The binder, a nanobody, covers a surface of a thioredoxin-like fold domain-containing protein from Helicobacter, where proline-bearing loops and a short strand lie beside helices.

Target sequence: MPRTQSLLHIICAIALCGALGGCKDSEDSTLQANELDKKTYAGLEDVFLDTGVIETKGKYMLLVFGANGCTYCENLKSDIKAQPNLREKLGEHFSAYYINTSYSKLHTFRIGEGATLQEHSIPTRKLAEIYRIGPTPTLVFATKDGRTILTYPSYLPPKQFNALLDFIAQGSWQKANGDDRQIATMLQQHLQAL

Starting nanobody: QVQLQESGGGLVQAGGSLRLSCAASGTTSGIVRAGWYRQAPGKEREFVATIFLFGNTNYADSVKGRFTISRDNAKNTVYLQMNSLKPEDTAVYYCAVASLLDPGKDYWGQGTQVTVSS

This is the structural model for those sequences.
């Protein structure tokens, strides 16, 4: 009875909102999700910008997709906390966002420049679908106009993460002229030379 | 784009050892993470071990000290050495990899059965 249950749920929420506190419970759940989302990167607010508005701000963009119960997501955040060089590099060259896929919230997503600037209101699940996020953590790097440079579907330890940030910020990927296979080869060579 | 084939499973007595292999073929140049997972009958698939591009490893608490993940990049093969096996290790073992060339999903093998008798 899924359809009947959905209709009854809608009617129940509307009809009983004031009597049963359903509207308050719904608002409290939304506020709790926003608070839990912000707690995801507690202690890293100098690195990860508030996800309410996601924009490049004239820098490369980094989206770090994580989830609750993701051990390597916690390892990545712990590494950034412990490594001043990572925090400095992220703040200097990237507009970085930590997006927790376990919580649902609306993000104002701004991409493009000048006359091509676009703004969309996108819920977390849809944002993850747009970027085709599977494993966590996944790191998405994009240009200042929002074009994806590469997606790294794994944790990296601090030395390799630092090198990946350099690979993006120094522009090494531009030689590939948008060829994903060549970007992957260049990145692997860059990381393996460490 | 990546195909994975596990091998090396079988029947072994408690306290024994097995070595599982995961051979990768196809477009393997973008692989940045490989791991082993297992699923016992009636249970959810669970993490066993991971090896990253740079040799860092991690293990589930239940297998630490008994299992070792390793790789041979020249053969595009990932190994799981399983020592001091227990009946609780009985499961289908799956290999999985993450690739830069299709980062939205992991690639999975078909699995290999490991049965540990008491």
């Amino acid at each position: 009875m899924p359809r009947t249950q959905s209709l009854l749920h809608i009617i129940c929420a509307i009809a009983l909102c004031g009597a049963l506190g359903g509207c308050k419970d719904s608002e409290d759940s939304t506020l709790q999700a926003n608070e839990l989302d912000k707690k995801t990167y507690a202690g890293l607010e100098d690195v990860f910008l508030d996800t309410g508005v996601i924009e490049t701000k004239g820098k490369y963009m980094l989206l770090v997709f994580g989830a609750n119960g993701c051990t390597y997501c916690e390892n990545l955040k712990s590494d950034i906390k412990a490594q001043p060089n990572l925090r400095e590099k992220l703040g200097e060259h990237f507009s970085a966002y930590y997006i927790n896929t376990s919580y649902s919230k609306l993000h104002t997503f701004r991409i493009g420049e000048g006359a091509t600037l676009q703004e969309h209101s996108i819920p977390t699940r849809k944002l993850a679908e747009i970027y085709r996020i599977g494993p966590t953590p996944t790191l998405v790097f994009a240009t200042k106009d929002g074009r994806t440079i590469l997606t790294y579907p794994s944790y990296l330890p601090p030395k390799q993460f630092n090198a990946l940030l350099d690979f993006i910020a120094q522009g090494s990927w531009q030689k590939a002229n948008g060829d994903d296979r060549q970007i992957a080869t260049m990145l692997q060579q860059h990381l393996q030379a460490l | 784009q990546v195909q994975l084939q596990e091998s090396g499973g079988g029947l072994v007595q408690a306290g024994g050892s097995l070595r599982l292999s995961c051979a990768a073929s196809g477009t393997t140049s973008g692989i940045v993470r490989a791991g082993w997972y297992r699923q016992a009958p009636g249970k959810e698939r669970e993490f066993v071990a991971t090896i990253f591009l740079f040799g860092n490893t991690n293990y589930a608490d239940s297998v630490k000290g008994r299992f070792t993940i390793s790789r041979d990049n020249a053969k595009n093969t990932v190994y799981l050495q399983m020592n001091s096996l227990k009946p609780e290790d009985t499961a289908v073992y799956y290999c999985a990899v993450a690739s830069l060339l299709d980062p939205g999903k992991d690639y999975w093998g078909q699995g290999t059965q490991v049965t540990v008798s008491s």

Residues are numbered sequentially along each chain, not by an antibody convention, and every replacement is made in the binder. Each step starts from the incumbent, the best design so far. All structures and outcomes are computed predictions rather than measurements, and real binding may differ.

What does R33->F do in CDR1? The design ranks far lower and is dropped. The arginine hydrogen-bonds to the backbone of target P153 and rests against S154, whereas the variant cannot be placed reliably. Phenylalanine's side chain cannot donate that bond, which probably contributes.

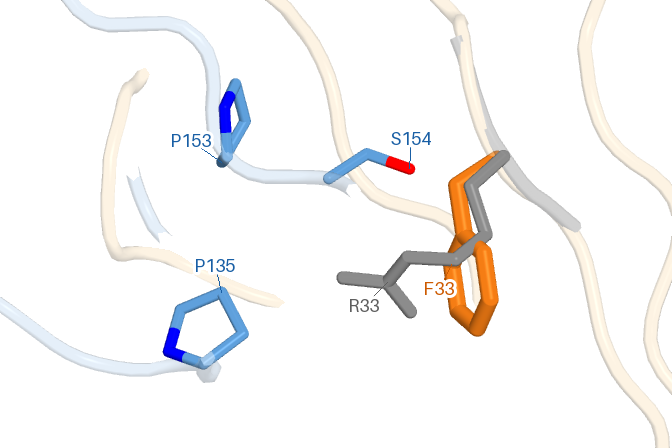
R33->F overlaid on the earlier pose near target P135, P153 and S154, with the old side chain gray, the new one orange and target residues blue. Only one of the repeated predictions is pictured each time, with dashes for its possible hydrogen bonds; some don't hold up in repeat predictions, and the text doesn't count them.

How does A98->F/L100->I fare in CDR3? It ranks about level, so the incumbent stays. F98 packs against target P135 and P153, where alanine only grazes P153. I100 keeps target Y152 and A184 but trades L187 for Q188. Binder R33 shifts its hydrogen bond to target T136 and binder I31 loses its bond to Q188, so gains and losses may cancel.

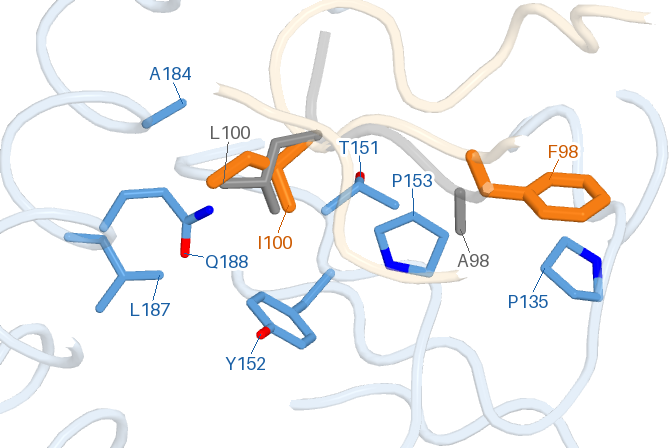
A98->F/L100->I near target P135, Y152, P153 and A184.

What about T27->R/G104->Y, in CDR1 and CDR3? The rank hardly moves, and neither is kept. R27 packs against target R181, but brings two positive charges together. Y104 lies against target R132, while the glycine's backbone bond to target G134 disappears. Each new contact seems to carry a cost.

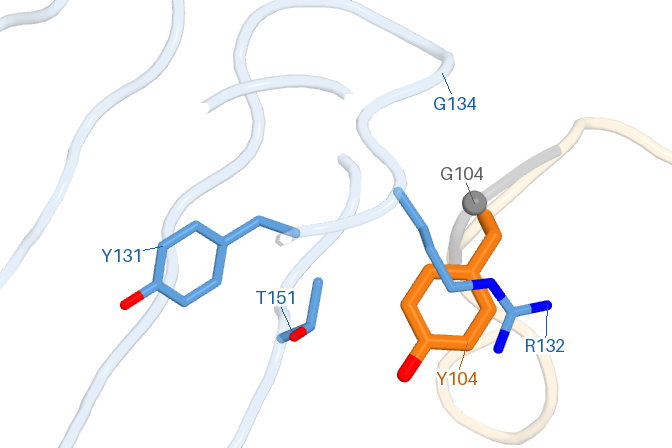
G104->Y beside target R132 and G134.

Does S29->H/G30->T in CDR1 matter? It ranks lower and is discarded. H29 keeps the backbone bond to target Q188, and T30 only brushes the helix there. The losses lie elsewhere, including binder I31's bond to Q188 and binder F54's packing against P157. Replacing a flexible glycine may reshape the loop, though the two effects are not separated.

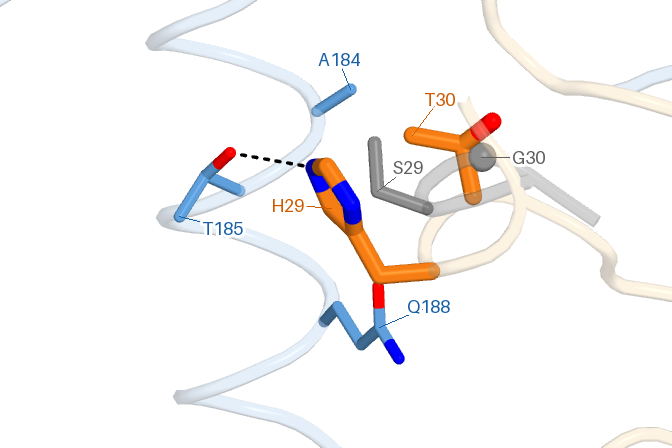
S29->H/G30->T near target A184, T185 and Q188.

What follows from L53->Q in CDR2? The variant ranks far higher and becomes the incumbent. Leucine only skims target Y152, Q188, L191 and Q192, while glutamine hydrogen-bonds to Q188. An amide apparently suits this partly polar spot better than a loosely seated hydrocarbon, even though binder I31 gives up its own bond to Q188.

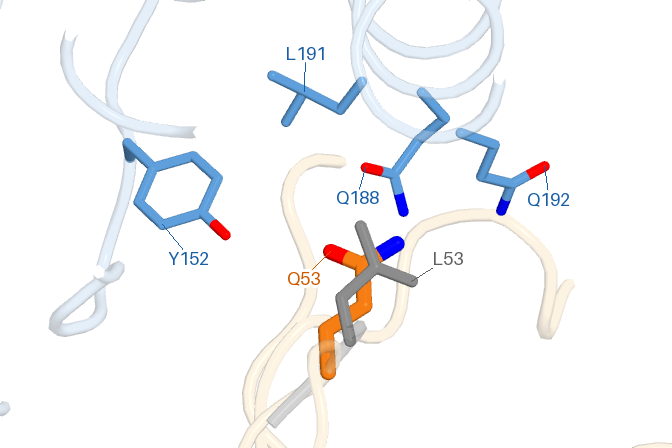
L53->Q among target Y152, Q188, L191 and Q192.

Where does F52->W/F54->N in CDR2 rank? Far lower, so the incumbent stands. F52 lies against target Y72 and Y155, and F54 against P157, Q160 and L191. The variant has no dependable pose; extra bulk at 52, lost hydrophobic surface at 54, or both could be responsible.

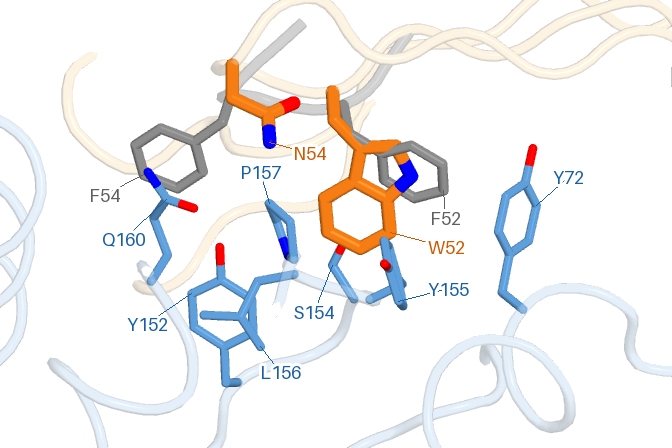
F52->W/F54->N overlaid on the earlier pose near target Y72, Y155, P157 and Q160.

And F54->Y/L101->R, spanning CDR2 and CDR3? This ranks far lower too and is rejected. With its placement uncertain, only the old contacts offer clues. Tyrosine adds a hydroxyl near target P157 and L191, and arginine puts a positive charge where leucine rests on target R181. Either could be unfavorable.

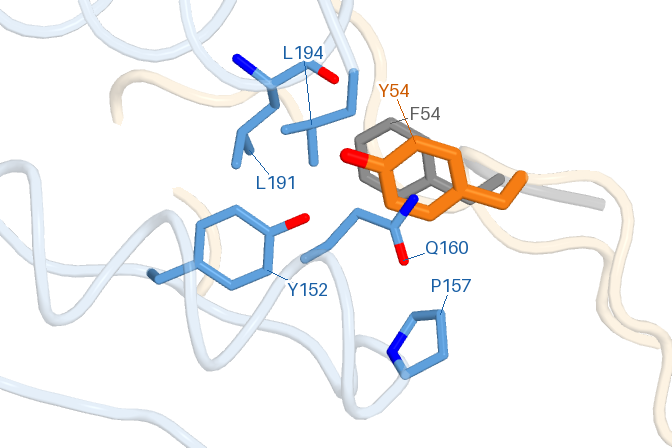
F54->Y overlaid on the earlier pose near target P157, Q160 and L191.

What happens with T57->V/D106->Y in CDR2 and CDR3? It ranks higher, and both replacements carry forward. Two marginal positions become engaged: the V57 backbone bonds to target Y72, and Y106 packs against target P135, a common pairing of aromatic ring and proline. Binder R33 also gains a bond to the backbone of target T136. Neither replacement can be credited alone.

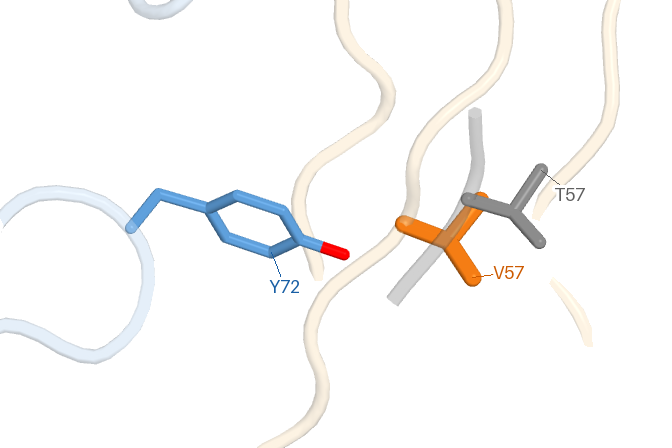
T57->V beside target Y72.

How does F54->L/N56->W in CDR2 compare? It ranks far lower and is set aside. In the incumbent, F54 covers target P157, Q160 and L191, and N56 sits against Y72 and Y155. The variant finds no convincing pose, perhaps because leucine underfills one site or tryptophan crowds the other.

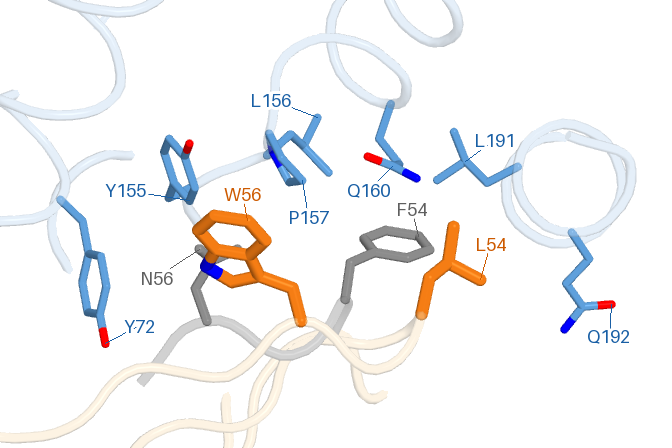
F54->L/N56->W near target Y72, Y155, P157 and L191.

What comes of F52->Y/N56->K in the same loop? The pair ranks far lower and is not adopted. Y52 still meets target Y72 and Y155, but K56 largely loses the asparagine's packing against them. The charged lysine or the added hydroxyl may suit this aromatic patch poorly.

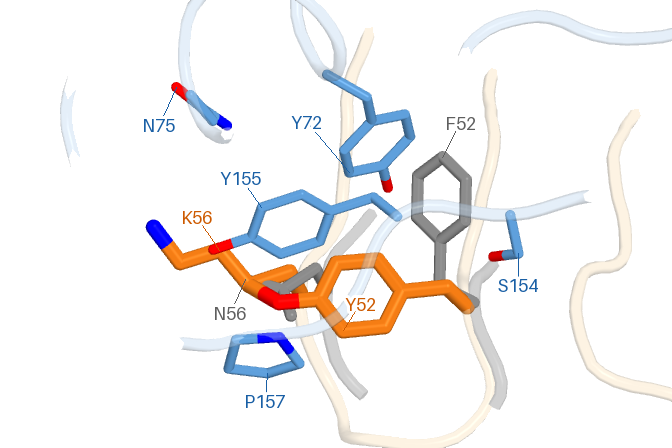
F52->Y/N56->K beside target Y72 and Y155.

Does A98->D in CDR3 change the standing? It ranks far lower, so alanine remains. Aspartate reaches target P135 as well as P153, but prolines offer its charge no partner. Binder R33 also loses its bond to target T136 and its packing against S154. Burying a carboxylate probably costs more than the added contact returns.

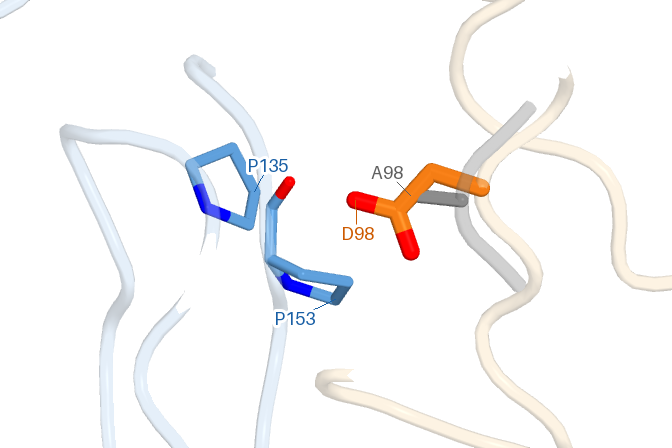
A98->D beside target P135 and P153.

What is the effect of F52->L/A98->V in CDR2 and CDR3? Ranking higher, this becomes the incumbent. L52 keeps target Y72 and Y155, while V98 adds P135 to P153 without introducing charge. Binder T50 and the backbones of N56 and N58 gain bonds to Y72, as the V57 and V32 backbones lose theirs to the target. A better nonpolar fit is plausible, but the credit belongs to the pair.

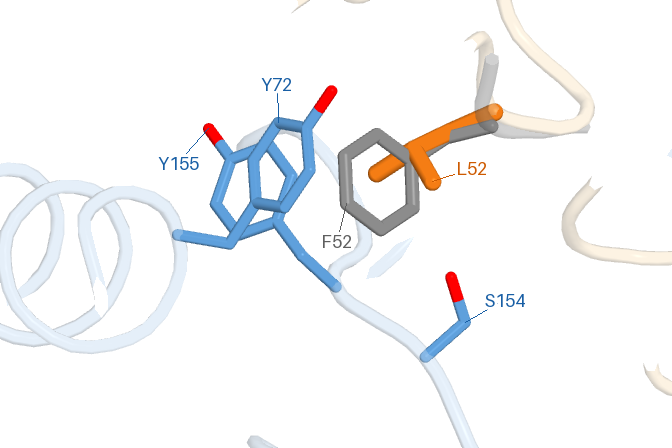
F52->L near target Y72, S154 and Y155.

How does F54->D in CDR2 do on its own? It ranks far lower, and phenylalanine stays. The ring touches target L156, P157, Q160 and L191, whereas aspartate keeps only P157. A short, charged side chain appears ill suited to this mostly hydrophobic site.

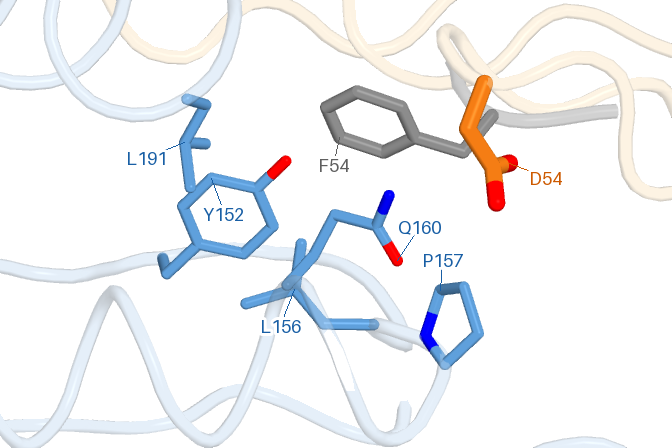
F54->D among target L156, P157, Q160 and L191.

Where does L52->K/L101->F, in CDR2 and CDR3, land? It ranks far lower and is abandoned. The leucines rest on target Y72 and Y155 and on R181, respectively, but no reliable arrangement emerges for the variant. Charge at 52 or a rigid ring at 101 might be the cause.

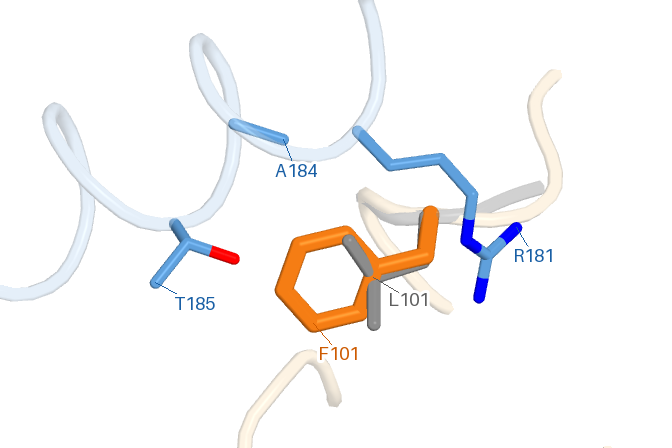
L101->F overlaid on the earlier pose near target R181, A184 and T185.

What does N56->P/V57->T bring to CDR2? The rank is essentially unchanged, and the incumbent holds. P56 preserves the backbone bond to target Y72 and the packing against Y155, and adds P157. Position 57 only grazes Y72 either way, suggesting that valine itself matters little here.

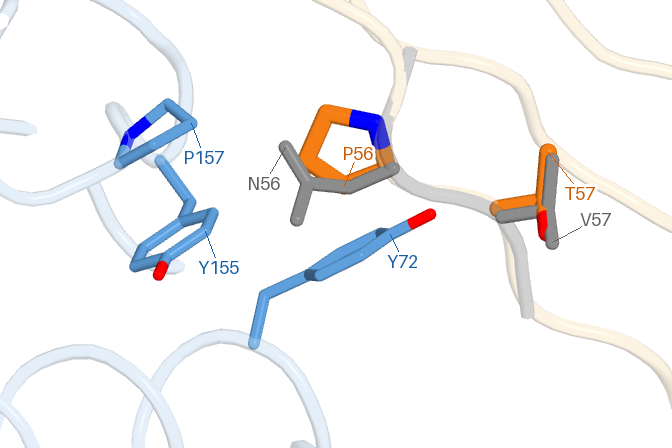
N56->P/V57->T near target Y72, Y155 and P157.

How about L100->W/L101->E in CDR3? It ranks lower, so both leucines stay. W100 adds target L187 and L191 to Y152, A184 and Q188. E101, despite its opposite charge, loses the contact with target R181. That loss may outweigh the extra packing, or tryptophan may fit awkwardly.

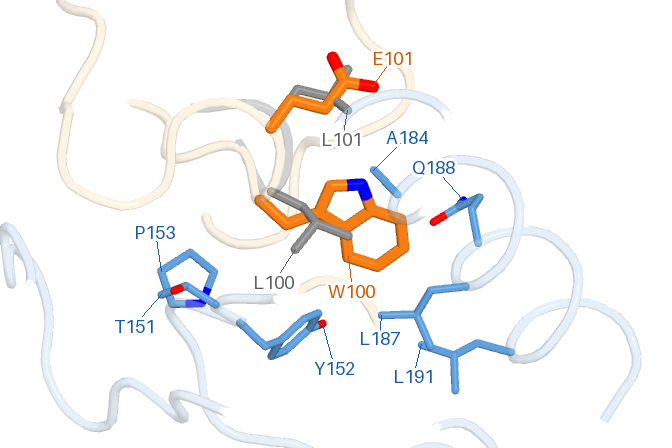
L100->W/L101->E near target Y152, A184, L187 and L191.

Does S99->E/Y106->D in CDR3 make a difference? It ranks about the same and is not carried forward. Position 99 stays at the fringe of target P153, while D106 gives up the tyrosine's packing against G134 and P135. Gains elsewhere may compensate: binder V32 bonds to target S154, and binder L101 reaches D180 and A184.

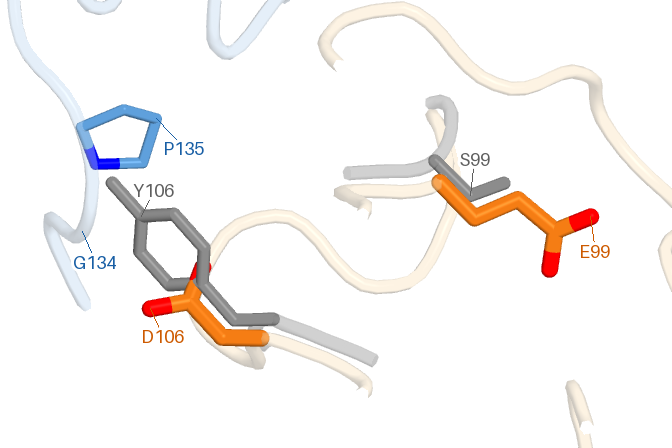
S99->E/Y106->D near target G134 and P135.

The best design overall carries F52->L/L53->Q/T57->V/A98->V/D106->Y. It ranks far higher than the start, and its interface is predicted with confidence.

Final nanobody: QVQLQESGGGLVQAGGSLRLSCAASGTTSGIVRAGWYRQAPGKEREFVATILQFGNVNYADSVKGRFTISRDNAKNTVYLQMNSLKPEDTAVYYCAVVSLLDPGKYYWGQGTQVTVSS

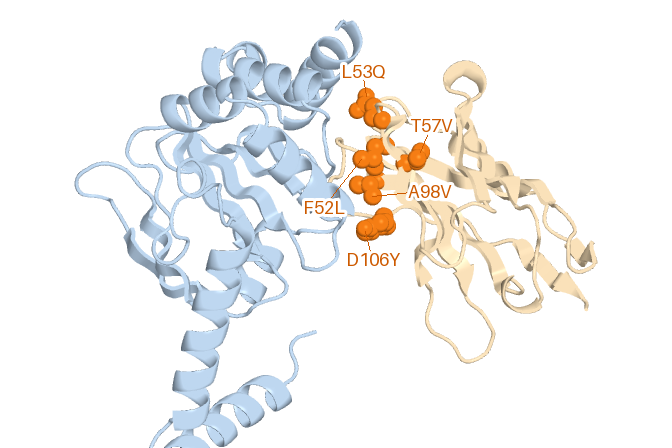
The final complex, with the target pale blue, the binder pale orange and side chains that differ from the start as orange spheres.

Against this target, the predictions favor glutamine at binder position 53, bonding to target Y152 and Q188; phenylalanine at 54, against L156, P157, Q160 and L191; and arginine at 33, bonding to target backbone. Single replacements support each of these.

Paired replacements suggest, less firmly, medium-sized nonpolar side chains: binder L52 against target Y72 and Y155, V98 against P135 and P153, and L100 and L101 along the helix from R181 to Q188. Hydrogen bonds from CDR2 to target Y72 round out the interface, while binder positions 57, 99 and 106 appear more permissive.

The predictions disfavor aspartate at 54 or 98 and phenylalanine at 33, and caution against charge at 52, 56 or 101. Added contact alone is no guarantee of a higher rank when the chemistry does not suit the surface.